# A minibinder against a DinB family protein

The starting design was an 87-residue minibinder that sat against a DinB family protein from Flavobacteriaceae, mainly through its third helix, its fourth helix and the loop between them.

Target: MIKETITANFQQLKDILYQLSDEQLSRKLPVLNYSTIGMHIRHIIEFYCCLMESRTTGRVDYDSRKRDIELETRSRKCIAVLDDILDFIATNSQDFPINLKADYSLKKEDPIILSTTFYRELLYNIEHTVHHMAIIKIGIGELNDAAIRIDENFGVAVSTIRNKTICAQ

Starting binder: GRRRRARRAIRLMRELAEELGYDDEDFDDLLDFLDDNVDDVDDDDFKRRLIHAIASIASFAFEFDDDRDFREYPGFHELFDLFQALS

Co-folded model of the target and the binder:
Amino acid sequence: MIKETITANFQQLKDILYQLSDEQLSRKLPVLNYSTIGMHIRHIIEFYCCLMESRTTGRVDYDSRKRDIELETRSRKCIAVLDDILDFIATNSQDFPINLKADYSLKKEDPIILSTTFYRELLYNIEHTVHHMAIIKIGIGELNDAAIRIDENFGVAVSTIRNKTICAQ
Amino acid sequence: GRRRRARRAIRLMRELAEELGYDDEDFDDLLDFLDDNVDDVDDDDFKRRLIHAIASIASFAFEFDDDRDFREYPGFHELFDLFQALS
Repeated sequence: MIKETITANFQQLKDILYQLSDEQLSRKLPVLNYSTIGMHIRHIIEFYCCLMESRTTGRVDYDSRKRDIELETRSRKCIAVLDDILDFIATNSQDFPINLKADYSLKKEDPIILSTTFYRELLYNIEHTVHHMAIIKIGIGELNDAAIRIDENFGVAVSTIRNKTICAQ
Repeated sequence: GRRRRARRAIRLMRELAEELGYDDEDFDDLLDFLDDNVDDVDDDDFKRRLIHAIASIASFAFEFDDDRDFREYPGFHELFDLFQALS
């Protein structure tokens, strides 16, 4: 379930990345407050990479994650790292404990340490990915490129699809 | 129903913008338009504008090159849940 969901989401991301030029990936878009599609993809990828490092460190701190500009400017680099993440998830079939450092304050002056697990953080990253994908879909529409094909459920959570069905009754 | 959810989404966006210090005249005008036209919540134009407002503040809030990510903020999470339910 978790791994299959991540694989499906990453396939949708790769399908878009194969269709985008590096210029389109890096294009600043007014609808995204002048951020880029690439910035949203990099944010997804770097959160997963941060989580992967926890296997050896026992800790995850998404706020202190390593940043790599090529992950927002180079479609092929994004695809390669997405595949590396899938390989990691496939080879780490067992859950393991992690400490999460988080800070909800605006000034980053009130950090807390929470006990969590690899699987719990994978669930968080699924939701995180879906939120960015919804915004990426809006960005792709702003490119106004009729050659780009995007799945209608790109960036739509399964729970949201179920709720729309229930509410329509 | 949907109108109440839209009003709550608009309120959450105003609160988040104030908290973030997001001072953008076009964004403020967009929220005013949505607030004034909430009765049209089922119209495609209203939905598109609501989606674009959320995309704008969410992109600002993500702080891509800063150590801050307001996605962990409970109000932001609720805003996205409302967005998914309305779209």

Helix 3 lay across target V31, L32, I135 and I138, the loop reached target R42, D63 and R67, and helix 4 covered target H131. The structures and outcomes described here were all computed, with no affinity ever measured. Each variant was made from the current lead, and only improvements were carried forward.

## Helix 3 and its surroundings

The first variant combined H52→W and A58→V, at positions that rested on target V31 and I138's neighbour I135, respectively. It was expected to bind far more weakly than the start. No reliable pose emerged, so crowding by the larger side chains is only a guess.

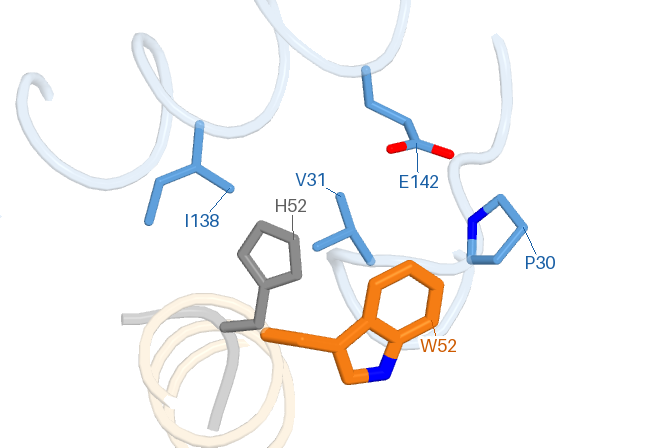
H52→W near target V31 and I138, with the old side chain gray, the new one orange and target residues blue. Here and below, any dashes link polar atoms that lie close in one sampled model; only those that persist from model to model count as bonds in the text.

Next came S56→N, E63→L and Y73→E. Of the old residues, S56 grazed target V31 and N33, while the others made no lasting contact. Together the mutations raised predicted affinity, and this became the current lead. N56 and L63 only brushed the target and E73 stayed clear, leaving the gain largely unexplained, although binder S59 added a hydrogen bond to target S35.

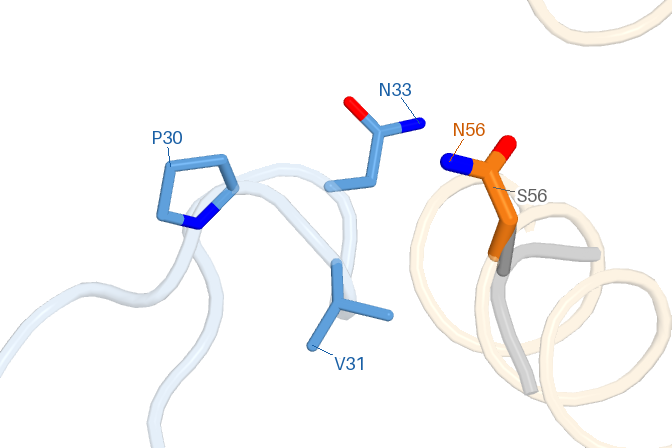
S56→N beside target P30, V31 and N33.

## The loop and the target histidines

R71→E replaced an arginine that lay against target F47, Y62 and Y124 and hydrogen-bonded to the last. The modelled interaction was stronger, and the mutation was kept. E71 lay instead against target H128 and H131, hydrogen-bonding to H131, while binder R68 gained a salt bridge to target D63. A carboxylate probably suited these histidines, which can donate hydrogen bonds.

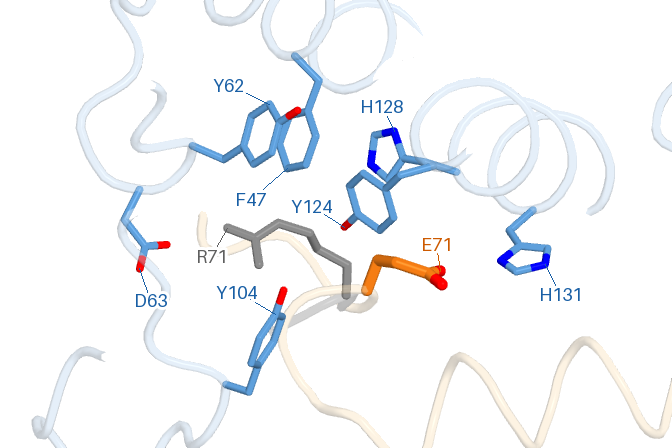
R71→E among target F47, Y124, H128 and H131.

E19→I, at a position without stable contact, was paired with E71→F, which replaced that glutamate on the histidines. Much weaker binding was expected. I19 skimmed target L106, and F71 met target H128, H131 and H132 without the hydrogen bond. Binder D67 also lost its salt bridge to target R42, suggesting a disturbed loop.

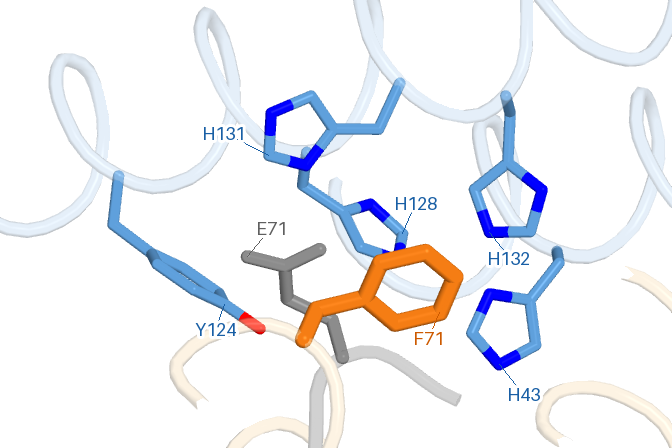
E71→F with target H43, H128, H131 and H132.

F70→Y added a hydroxyl to a ring nestled against target H131, H132 and I135. It lowered predicted affinity sharply. Y70 held no lasting contact, perhaps because the site had neither room nor a partner for the hydroxyl.

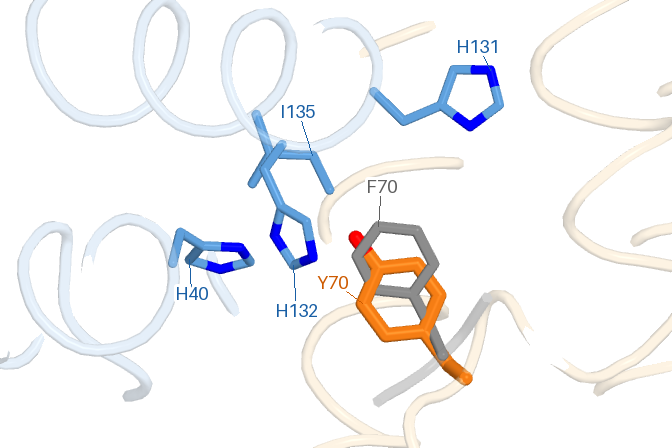
F70→Y near target H131, H132 and I135.

E71→F was then made alone, again removing the glutamate from target H128 and H131. The computed interaction was far weaker than the current lead's, so this mutation was harmful even without E19→I. F71 touched target H131, H132 and I135, the same partners F70 had used, and helix 3 lost contacts. The two rings may have competed for one site.

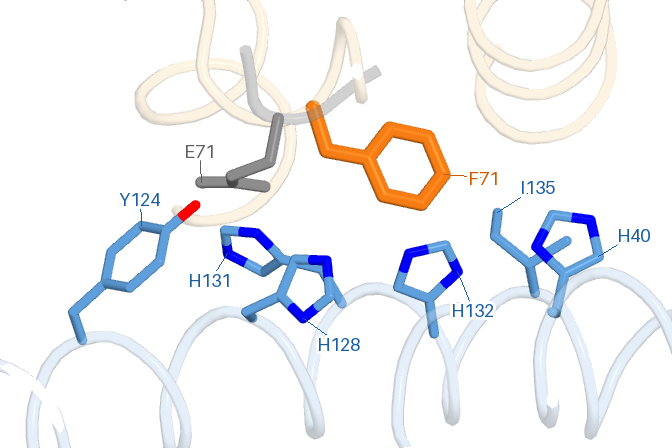
E71→F with target H131, H132 and I135.

## Position 62 and the C-terminal end

F62→W enlarged a residue lying against target M39, H40, H43 and H132, while S87→F changed one that grazed target K164. This variant was expected to bind much less tightly. W62 hydrogen-bonded to target H43 but left H40 and H132, and the F87 backbone bonded to target K164. The indole may have been too bulky to settle in.

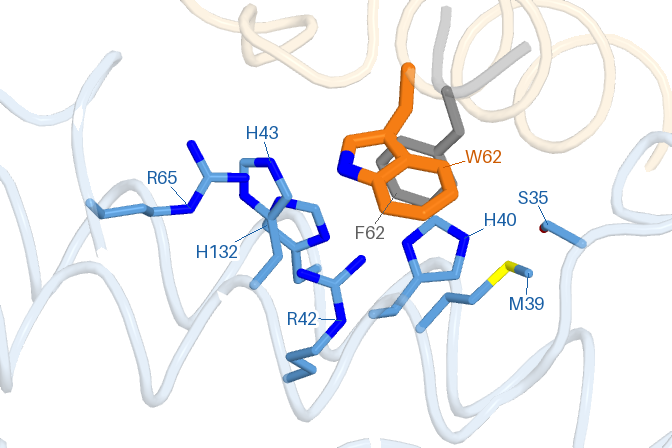
F62→W among target M39, H40, H43 and H132.

F62→M changed the same ring, alongside Q84→A, which removed hydrogen bonds to the backbone of target G155 and A157. The pair raised predicted affinity and joined the current lead. M62 kept all four of the ring's partners, A84 had none, and binder L63 now reached target M39. A flexible thioether plausibly fitted better among the histidines, though neither mutation was tested alone.

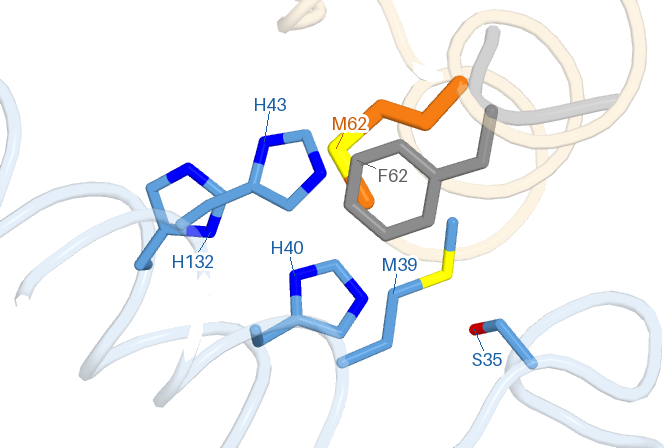
F62→M among target M39, H40, H43 and H132.

N56→S and M62→F restored two starting residues, replacing an asparagine hydrogen-bonded to target N33 and the methionine among the histidines. The modelled interaction was far weaker. S56 kept only its backbone bond to target N33, and F62 touched the same residues as methionine. The lost side-chain bond, the stiffer ring or both could have been responsible.

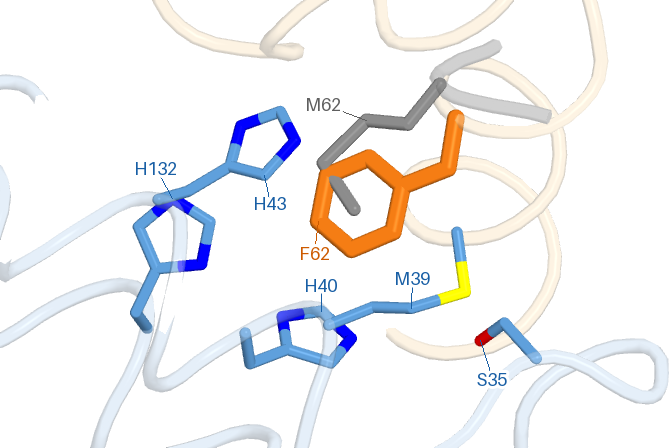
M62→F among target M39, H40, H43 and H132.

## The acidic loop and its flanking helices

D69→F came with F80→T. D69 had hydrogen-bonded to target H43, H128 and H132, and F80 had covered target H131 and I135. Far weaker binding was expected. F69 found no stable partner, while T80 bonded to target H131 but left I135. Losing an aspartate that tied three histidines together seemed the likelier cause.

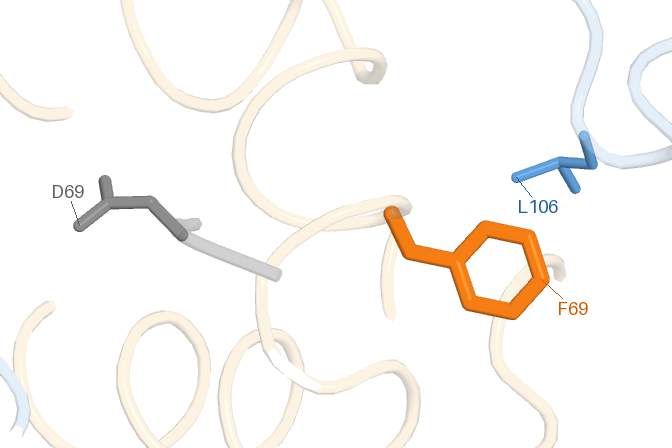
D69→F with target L106, the old binder laid onto the new pose.

A55→R and F70→M changed two residues that shared target I135, with F70 also on target H131 and H132. Predicted affinity fell steeply. There was no trustworthy pose to interpret, though a long, charged arginine would plausibly fit poorly on this hydrophobic surface.

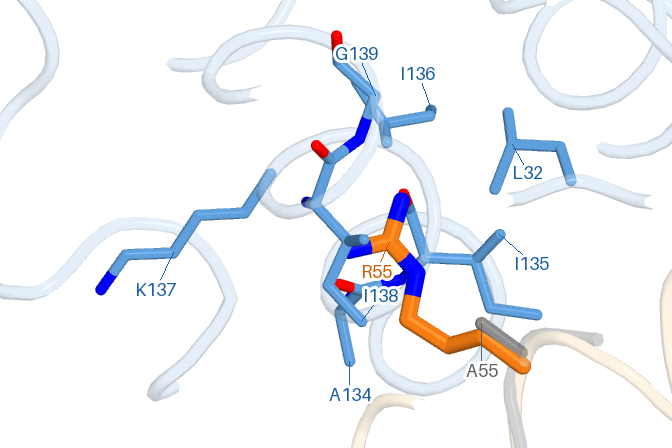
A55→R near target L32, I135 and I138, the variant laid onto the earlier design's pose.

D67→S and H77→A followed. D67 had formed salt bridges with target R42, R65 and R67, and H77 had hydrogen-bonded to target E127. The computed interaction was weaker. S67 bonded to target K108 and, through its backbone, R65, while A77 merely brushed target H131. Binder D66 took over two of the salt bridges, which may have cushioned the loss.

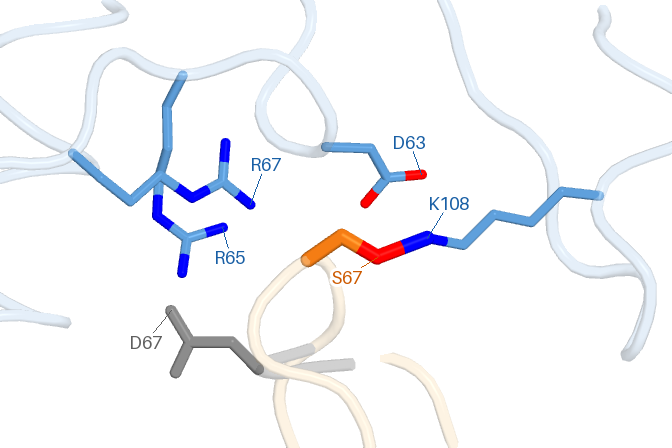
D67→S near target R65, R67 and K108, the old binder laid onto the new pose.

I51→G removed a side chain resting on target I138. With it, E72→H replaced a glutamate that touched target F47 and bonded to Y124 but sat near the like charge of target D63. Tighter binding was expected, and both were carried forward. H72 hydrogen-bonded to target D63, G51 hardly reached target I138, and binder N56 gained a backbone bond with target V31. Relief of repulsion was a reasonable explanation, but a resettled helix 3 could also have contributed.

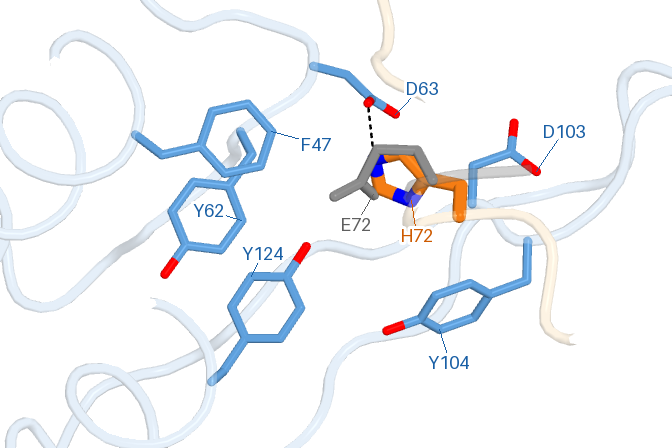
E72→H among target F47, D63, Y104 and Y124.

## Helix 3 along target L32 and N33

S59→T added a methyl to a serine that hydrogen-bonded to target H40 and the backbone of target L32. It lowered predicted affinity. T59 kept the first bond and lost the second, suggesting that branching turned the hydroxyl out of position.

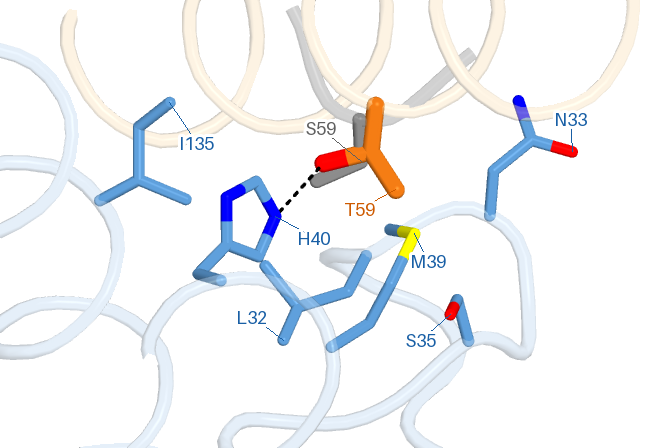
S59→T beside target L32, N33 and H40.

F60→Q replaced a ring lying on target N33, and D67→Q neutralised the aspartate among the three target arginines. The modelled interaction was weaker than the current lead's. Q60 hydrogen-bonded to target N33 and Q67 to the backbone of target D63 and R65, but neutral bonds probably could not replace the salt bridges.

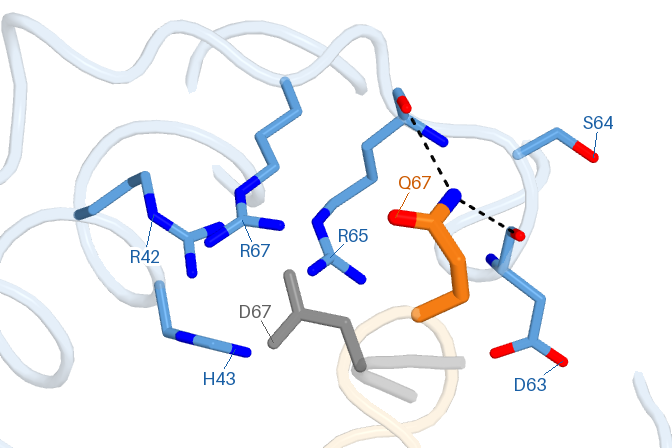
D67→Q among target R42, D63, R65 and R67.

F60→Y altered the same ring on target N33, while D69→M replaced the aspartate joining three target histidines. This variant was expected to bind far more weakly. Y60 stayed on target N33, whereas M69 made no lasting contact, again pointing to a need for the carboxylate.

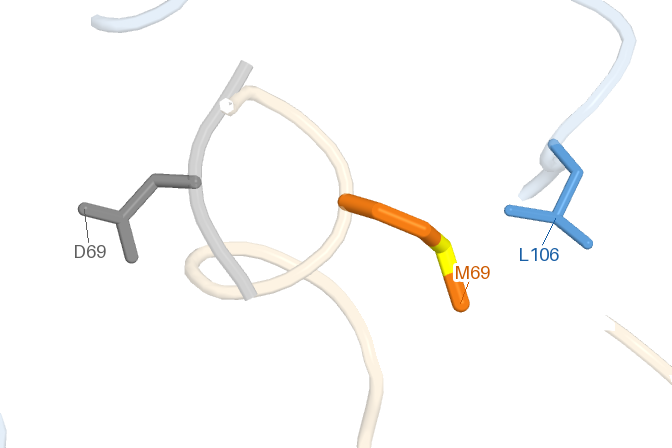
D69→M with target L106, the old binder laid onto the new pose.

## Around target D63

E19→R, M62→F and H72→D came together. E19 had grazed target L106, M62 had sat against target M39 and three histidines, and H72 had bonded to target D63. Predicted affinity dropped greatly. R19 had no stable partner, F62 missed target H132, and D72 put negative charge back beside target D63. Renewed repulsion and a poorer fit at 62 were both plausible causes.

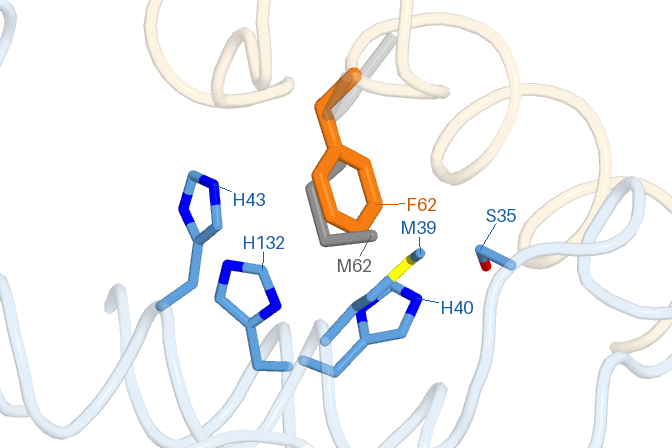
M62→F with target S35, M39, H40, H43 and H132.

D66→Y changed a residue whose backbone bonded to target R67, and H72→K replaced the histidine bonded to target D63. The computed interaction was weaker. Y66 kept the backbone bond and K72 formed a salt bridge with target D63, so the direct contacts did not explain the decline. Binder R68 no longer lay against that aspartate, hinting at competition.

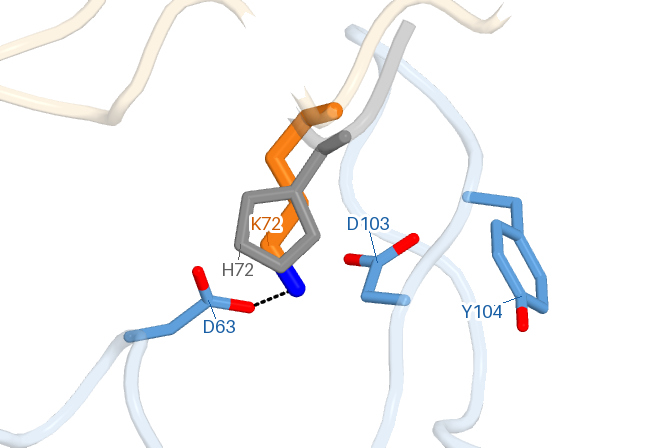
H72→K near target D63, D103 and Y104.

## What this target wants from a binder

The best design was the variant that added I51→G and E72→H to S56→N, E63→L, Y73→E, R71→E, F62→M and Q84→A. It was predicted to bind far better than the start, with a confidently modelled interface.

Final binder: GRRRRARRAIRLMRELAEELGYDDEDFDDLLDFLDDNVDDVDDDDFKRRLGHAIANIASFAMLFDDDRDFEHEPGFHELFDLFAALS

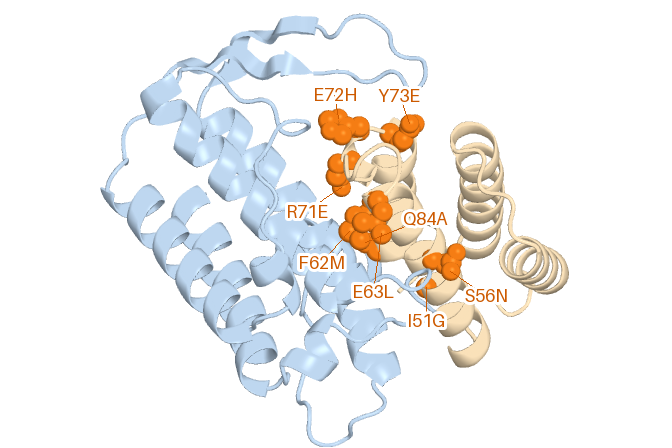
The final complex, with the target pale blue, the binder pale orange and side chains that differ from the start as orange spheres.

The predictions favored a loop with well-placed carboxylates: D67 for the target's arginines, D69 for target H43, H128 and H132, and E71 beside target H128. Near target D63 they favored R68 and a histidine at 72 over an acid. Phenylalanines at 70 and 80 covered target H131 and I135. On helix 3, the preferred set was a small A55, N56 against target N33, an unbranched hydroxyl at 59 and a flexible methionine at 62.

Single mutations argued most directly against threonine at 59, tyrosine at 70 and phenylalanine or arginine at 71. Less certainly, because the mutations came in groups, the predictions also disfavored extra bulk at 52, 55 and 58, aromatic rings at 62, neutral residues at 67 and hydrophobic ones at 69.